Target, small nuclear ribonucleoprotein E from Aculeata: MSYKGPQKVQKVMVQPINLIFRYLQNRSRVQVWLFENVNLRIEGHIVGFDEYMNLVLDDAEEYHQKTKNRKPLGRIMLKGDNITLIQNTNPTAN

Starting binder, a nanobody (VHH): DVQLQESGGGLVQAGGSLRLSCAASGSFEGFFNTGWWRQAPGKEREFVARINFLGQTKLADSVKGRFTISIDSAENTLALQMNRLKPEDTAVYYCFAGREEEYWGQGTQVTVSS

The predicted pose of the binder on its target:
Amino acid sequence: MSYKGPQKVQKVMVQPINLIFRYLQNRSRVQVWLFENVNLRIEGHIVGFDEYMNLVLDDAEEYHQKTKNRKPLGRIMLKGDNITLIQNTNPTAN
Amino acid sequence: DVQLQESGGGLVQAGGSLRLSCAASGSFEGFFNTGWWRQAPGKEREFVARINFLGQTKLADSVKGRFTISIDSAENTLALQMNRLKPEDTAVYYCFAGREEEYWGQGTQVTVSS
Repeated sequence: MSYKGPQKVQKVMVQPINLIFRYLQNRSRVQVWLFENVNLRIEGHIVGFDEYMNLVLDDAEEYHQKTKNRKPLGRIMLKGDNITLIQNTNPTAN
Repeated sequence: DVQLQESGGGLVQAGGSLRLSCAASGSFEGFFNTGWWRQAPGKEREFVARINFLGQTKLADSVKGRFTISIDSAENTLALQMNRLKPEDTAVYYCFAGREEEYWGQGTQVTVSS
């Protein structure tokens, strides 16, 4: 009997641009973390992007992490060089 | 799941150099950003340096000209070369990687004596 343990389906590493494209296709609402202000995050729907990770977000909001306050921003552009990471606010868990 | 492990910390005299390394259980190529943050006792964690998936670097003003960040793709490690170290560089240095989640190492102590 071979003792190799259960075979696990390995997750393929997703390139950053492909992840952003998936968010755009799925119309996911994302939360974007920023290098220069760790207490401020920007939420919104990605409606455009380029190869430098510059994003156009629609229905965007400031989310102030410490106070939980939100401020509507409408449609904005975020510069990619200030982005730390991008999270789906409603992760696929099903 | 991604795990990060720092190495290379230690005690060094002011003016000296150290090279920190961070090994990842997966490829660094999948992250939006990888980099280094540091925390001195009684202070908030502060940004030091990052390199993004395009190879572009950003360094904090306090370390520009003294620190260099790089990725060794052959060894799949992130490195921070620290030159002309000052006592105010004394801190725990954390490796960071960001994708959909934040991933942090456990930290490595750097102590710069005068």

The site spans a target loop from Val12 to Pro16, the helical residues Leu19, Ile20 and Tyr23, a patch formed by Trp33, Phe35 and Glu36, the pair Tyr52 and Met53, and a stretch from Gly80 into the strand Thr84 to Gln87. Numbering is sequential along each chain and follows no antibody scheme. No binder here has been made or assayed, and all structures and binding effects are computed predictions.

## Candidate 1: position 98

Leucine in place of Gly98, in CDR3, is predicted to be strongly damaging. The glycine only grazes target Thr84 and Leu85, and with leucine no reliable binding pose emerges. There may be no room for a bulky side chain beside this strand.

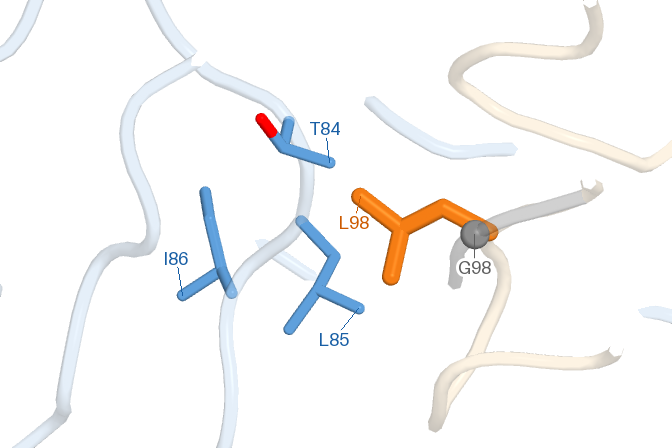
Leucine in place of Gly98, overlaid on the earlier pose near target Thr84, Leu85 and Ile86, with the old side chain gray, the new one orange and target residues blue. Throughout, dashed lines are the polar contacts of just the one model drawn; a bond that most other predictions lack is treated as absent in the text.

## Candidate 2: position 29

Asparagine in place of Glu29, in CDR1, is predicted to be advantageous. The glutamate brushes target Gln15 and Pro16, and the shorter, neutral asparagine only Pro16. Elsewhere, binder Asn76 gains packing on target Gln10, and binder Arg99 a hydrogen bond to the target Val14 backbone, so the benefit may be indirect. This candidate becomes the current lead.

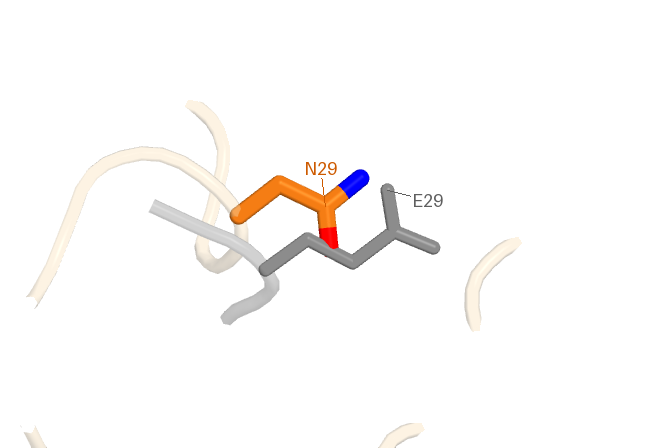
Asparagine in place of Glu29, with no target residue near enough to draw.

## Candidate 3: position 54

The prediction for glutamate in place of Leu54, in CDR2, is advantageous. Leucine packs against target Tyr52, whereas glutamate barely reaches Tyr52 and Asp81. The pose shifts: binder Asn29 packs on target Val14, binder Gly30 forms a backbone-to-backbone hydrogen bond with it, and binder Phe32 trades target Met53 for Ile83. This new seating may outweigh the contacts lost. The change joins Asn29 in the current lead.

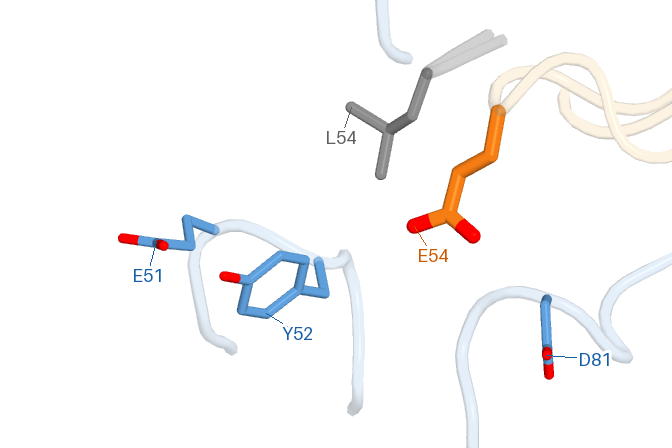
Glutamate in place of Leu54, near target Glu51, Tyr52 and Asp81.

## Candidate 4: position 32

Tryptophan in place of Phe32, in CDR1, is predicted to be severely damaging. Phenylalanine occupies a hydrophobic pocket of target Pro16, Ile20, Ile83, Leu85 and Ile86. The larger ring exchanges Ile83 for Met53, and although hydrogen bonds appear elsewhere, those from binder Asn52 to target Asp81 and binder Glu101 to target Gln87 disappear. The pocket probably fits the smaller ring better.

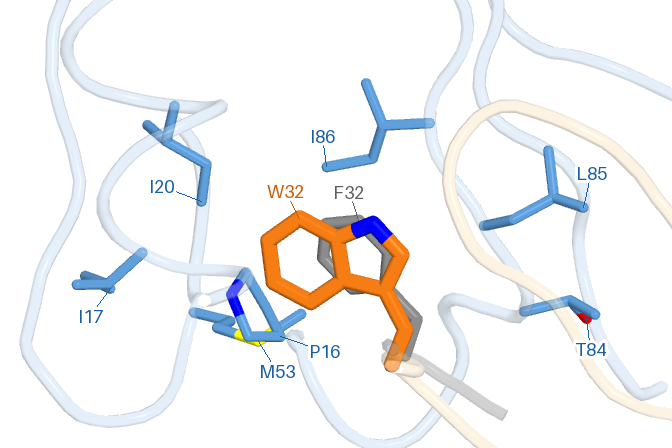
Tryptophan in place of Phe32, among target Pro16, Ile20, Met53, Leu85 and Ile86.

## Candidate 5: position 30

With asparagine in place of Gly30, in CDR1, the predicted effect is damaging. The glycine's backbone hydrogen bond with target Val14 gives way to packing on Met13, the pose moves, and binder Asn29 loses Val14 too. Glycine's flexibility may be what lets the two backbones pair.

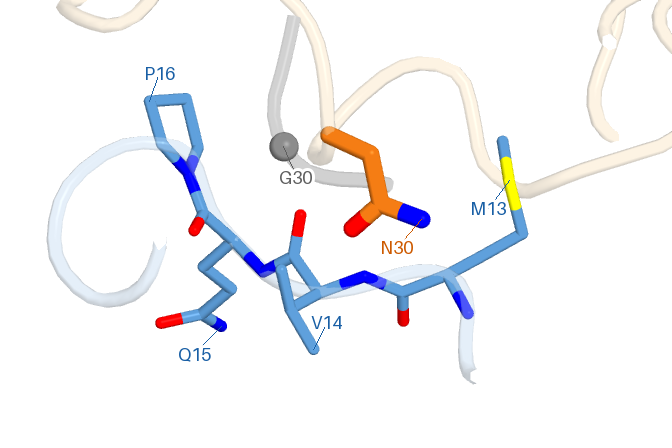
Asparagine in place of Gly30, beside target Met13 to Pro16.

## Candidate 6: position 52

Histidine in place of Asn52, in CDR2, is predicted to be highly damaging. Asparagine hydrogen-bonds to the target Asp81 backbone; histidine bonds to the Gly80 backbone instead and packs on Asp81. Binder Asn33 swaps packing on target Thr84 for a bond to the Ile83 backbone. The ring may crowd this region, though the contacts do not explain so large a penalty.

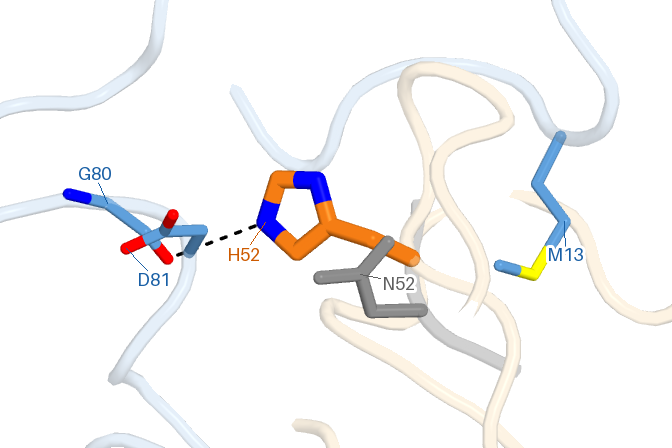
Histidine in place of Asn52, near target Met13, Gly80 and Asp81.

## Candidate 7: position 102

Aspartate in place of Glu102, in CDR3, is expected to be very damaging. Glutamate lies against target Trp33, while the aspartate variant yields no dependable pose. The charge is unchanged, which suggests that the extra methylene matters for reaching the indole ring.

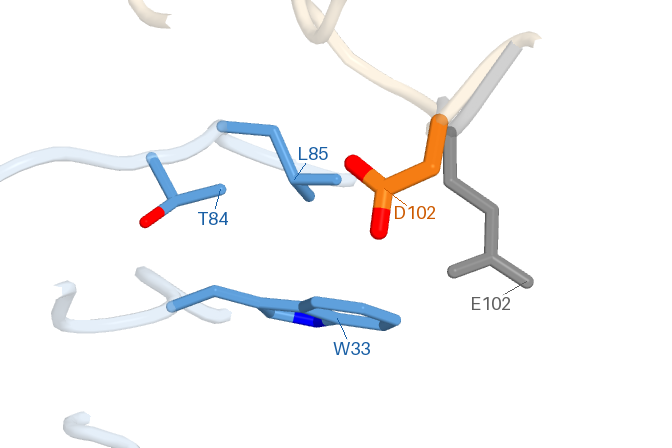
Aspartate in place of Glu102, overlaid on the earlier pose near target Trp33, Thr84 and Leu85.

## Candidate 8: position 32

Asparagine in place of Phe32 is predicted to be strongly damaging. The model can no longer place the binder with confidence. A small polar amide is presumably a poor substitute for an aromatic ring among target Pro16, Ile20 and the strand's aliphatic side chains.

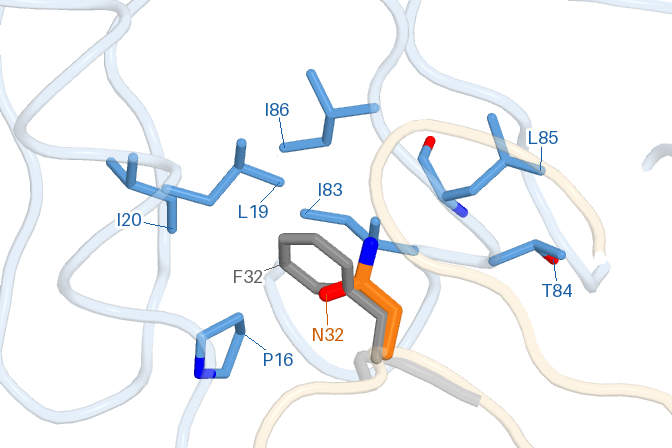
Asparagine in place of Phe32, overlaid on the earlier pose among target Pro16, Ile20, Ile83, Leu85 and Ile86.

## Candidate 9: position 53

For methionine in place of Phe53, in CDR2, the prediction is damaging. The ring covers target Gln15, Pro16, Met53 and Gly80, of which the new side chain keeps only Pro16 and Met53. Binder Asn29, Asn52 and Glu100 also lose contacts. A broad, flat ring seems to suit this surface better than a flexible chain.

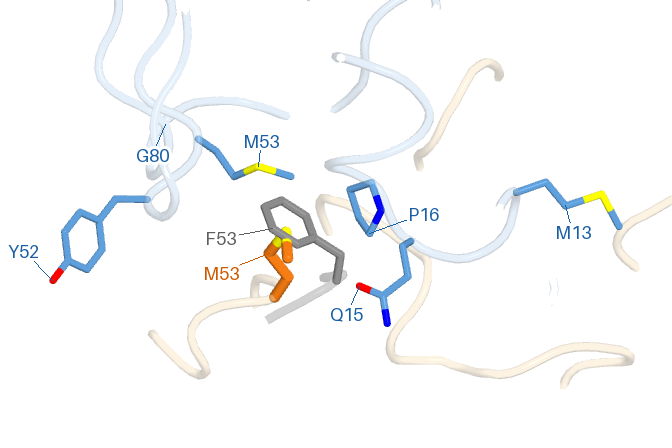
Methionine in place of binder Phe53, near target Gln15, Pro16, Met53 and Gly80.

## Candidate 10: position 33

Lysine in place of Asn33, in CDR1, is predicted to be damaging. Asparagine packs on target Thr84; lysine keeps this, packs on Ile83 and bonds to the Asp81 and Ile83 backbones. Binder Arg50 also gains a salt bridge to target Asp81. However, the pose shifts, binder Asn29 and Gly30 release target Val14, and binder Asn52 loses its bond to Asp81. The long side chain appears to gain local contacts at the expense of the wider fit.

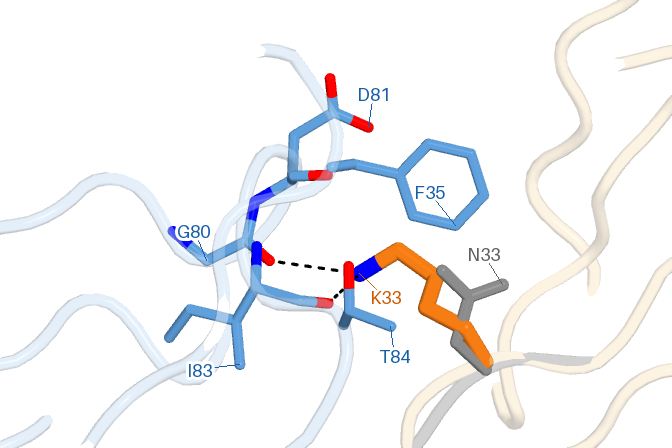
Lysine in place of Asn33, with the old binder overlaid on the new pose near target Asp81, Ile83 and Thr84.

## Candidate 11: positions 33 and 100

Threonine in place of Asn33, together with aspartate in place of Glu100 in CDR3, is predicted to be advantageous. Threonine retains packing on target Thr84 and adds a hydrogen bond to the Ile83 backbone. Aspartate rests on target Leu19, as glutamate does, and binder Asn52 loses its bond to target Asp81. Neither change is tried alone, so the credit cannot be divided. Both enter the current lead.

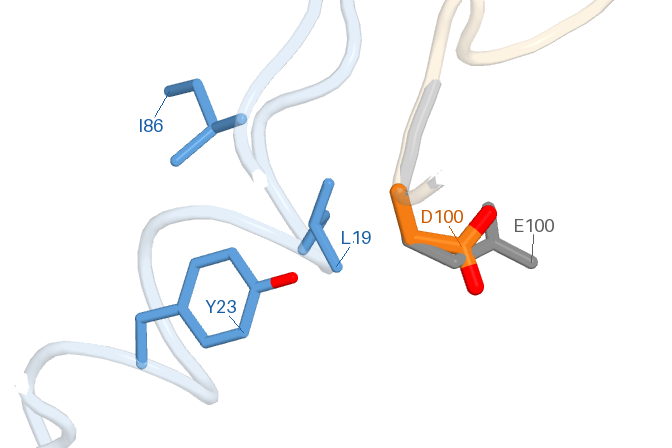
Aspartate in place of Glu100, near target Leu19, Tyr23 and Ile86.

## Candidate 12: position 52

Lysine in place of Asn52 is computed to be damaging. In the current lead, asparagine only skims target Val12, Met13 and Asp81. Lysine packs on Asp81 and bonds to its backbone, but neighboring binder Phe53 leaves target Tyr52 and Gly80 for Met13. As with histidine, a larger residue here may disturb its neighbors more than its hydrogen bond repays.

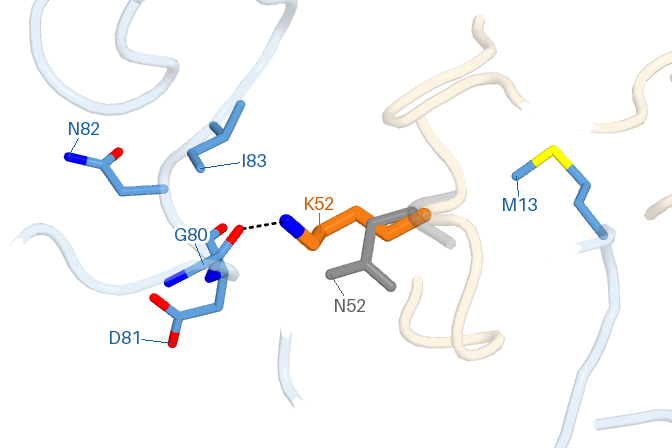
Lysine in place of Asn52, near target Met13, Gly80, Asp81 and Ile83.

## Candidate 13: position 31

Glutamine in place of Phe31, in CDR1, is predicted to be severely damaging. Phenylalanine only lightly touches target Met13, Val14 and Pro16, and glutamine only Pro16. Yet the pose shifts, and binder Phe32, Arg50 and Phe53 lose target Ile83, Phe35 and Tyr52, respectively. The ring may therefore serve mainly to hold CDR1 in shape.

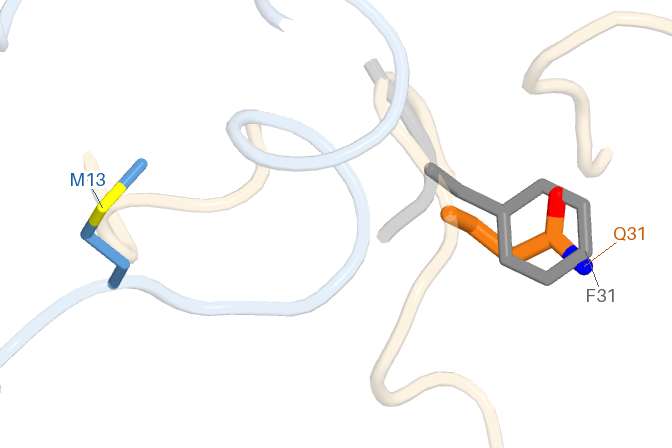
Glutamine in place of Phe31, near target Met13.

## Candidate 14: positions 32 and 99

Combining tryptophan in place of Phe32 with glycine in place of Arg99, in CDR3, is predicted to be highly damaging. Glycine preserves arginine's backbone-to-backbone bond with target Ile86. Tryptophan gains target Met53 and Leu55 and loses Thr84, while the pose shifts and binder Phe53 slips off target Tyr52 and Gly80. Tryptophan's earlier result makes it a plausible cause, but the glycine's share is unknown.

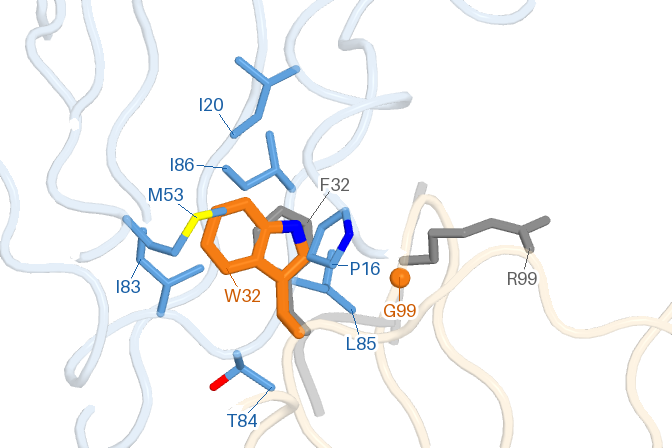
Tryptophan in place of Phe32 and glycine in place of Arg99, with target Pro16, Ile20, Met53 and Ile83 to Ile86.

## Candidate 15: position 32

A damaging effect is predicted for tyrosine in place of Phe32. The ring stays on target Pro16, Ile20, Ile83 and Ile86, and the residue gains packing and a backbone hydrogen bond at Met53. It gives up Thr84 and Leu85, however, and binder Asp100 leaves target Leu19. Even an added hydroxyl seems to unsettle the fit in this pocket.

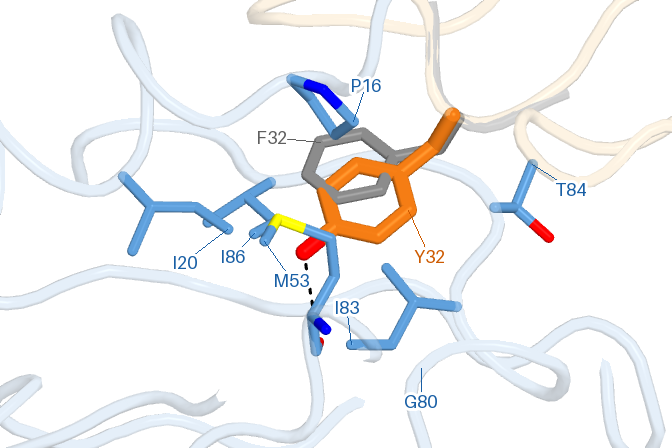
Tyrosine in place of Phe32, among target Pro16, Ile20, Met53, Ile83 and Ile86.

## Candidate 16: position 58

Asparagine in place of Lys58, in CDR2, is predicted to be strongly damaging. Lysine lies against target Phe35 and forms a salt bridge with Glu36, whereas asparagine makes no persistent contact. The pose shifts, and binder Phe53, Ile71 and Glu101 lose contacts as well. Lysine's length and positive charge probably anchor this edge.

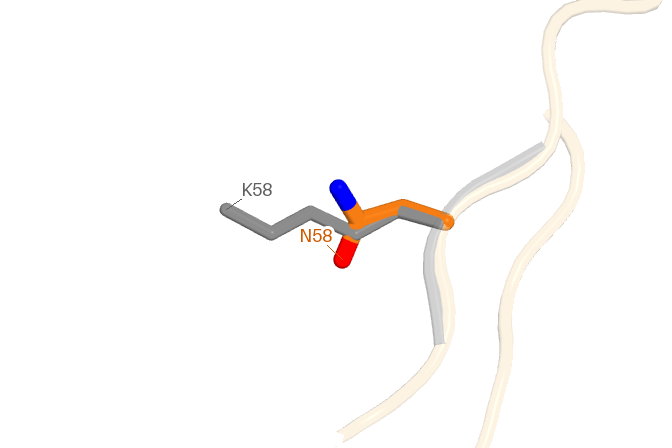
Asparagine in place of Lys58, with the old binder overlaid on the new pose and no target residue near enough to draw.

## Candidate 17: position 51

Valine in place of Ile51, in CDR2, is predicted to be tolerated, with essentially no net effect. Isoleucine packs on target Val12, while the shorter valine merely brushes Met13, suggesting that the Val12 contact contributes little. The current lead keeps isoleucine.

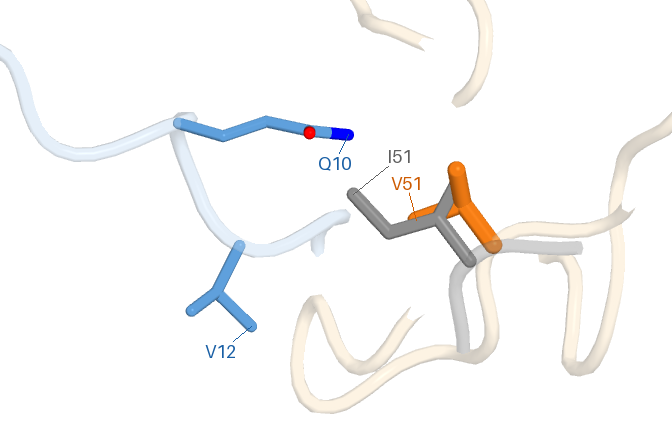
Valine in place of Ile51, near target Gln10 and Val12.

## The resulting design

The best design overall is candidate 11, which carries Asn29, Thr33, Glu54 and Asp100. It is predicted to be a large improvement on the start, and its interface is modelled with confidence.

Final sequence: DVQLQESGGGLVQAGGSLRLSCAASGSFNGFFTTGWWRQAPGKEREFVARINFEGQTKLADSVKGRFTISIDSAENTLALQMNRLKPEDTAVYYCFAGRDEEYWGQGTQVTVSS

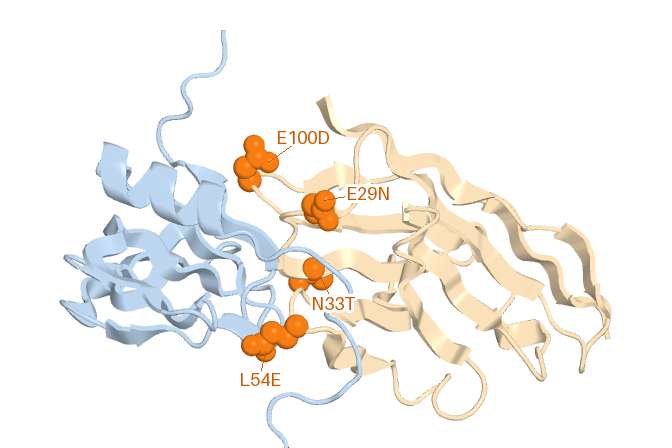
The whole final complex, with the target pale blue, the binder pale orange and side chains that differ from the start as orange spheres.

The predictions favor phenylalanine at binder position 32, in the pocket of target Pro16, Ile20 and Ile83 to Ile86; larger, hydroxylated and small polar replacements all fare worse. They also favor phenylalanine at binder position 53, over target Pro16 and Met53, and at 31, where it may support the loop. At the edges, binder Lys58 supplies a long cation for target Phe35 and Glu36, and binder Glu102 the reach for target Trp33.

Backbone pairing joins binder Gly30 to target Val14 and binder Arg99 to target Ile86, and glycine is preferred at both 30 and 98. Asn29, Glu54 and the combination of Thr33 with Asp100 are favored, while position 51 accepts isoleucine or valine. The predictions argue against long or bulky residues at binder positions 33 and 52, and more generally against gaining a local hydrogen bond at the cost of the surrounding fit.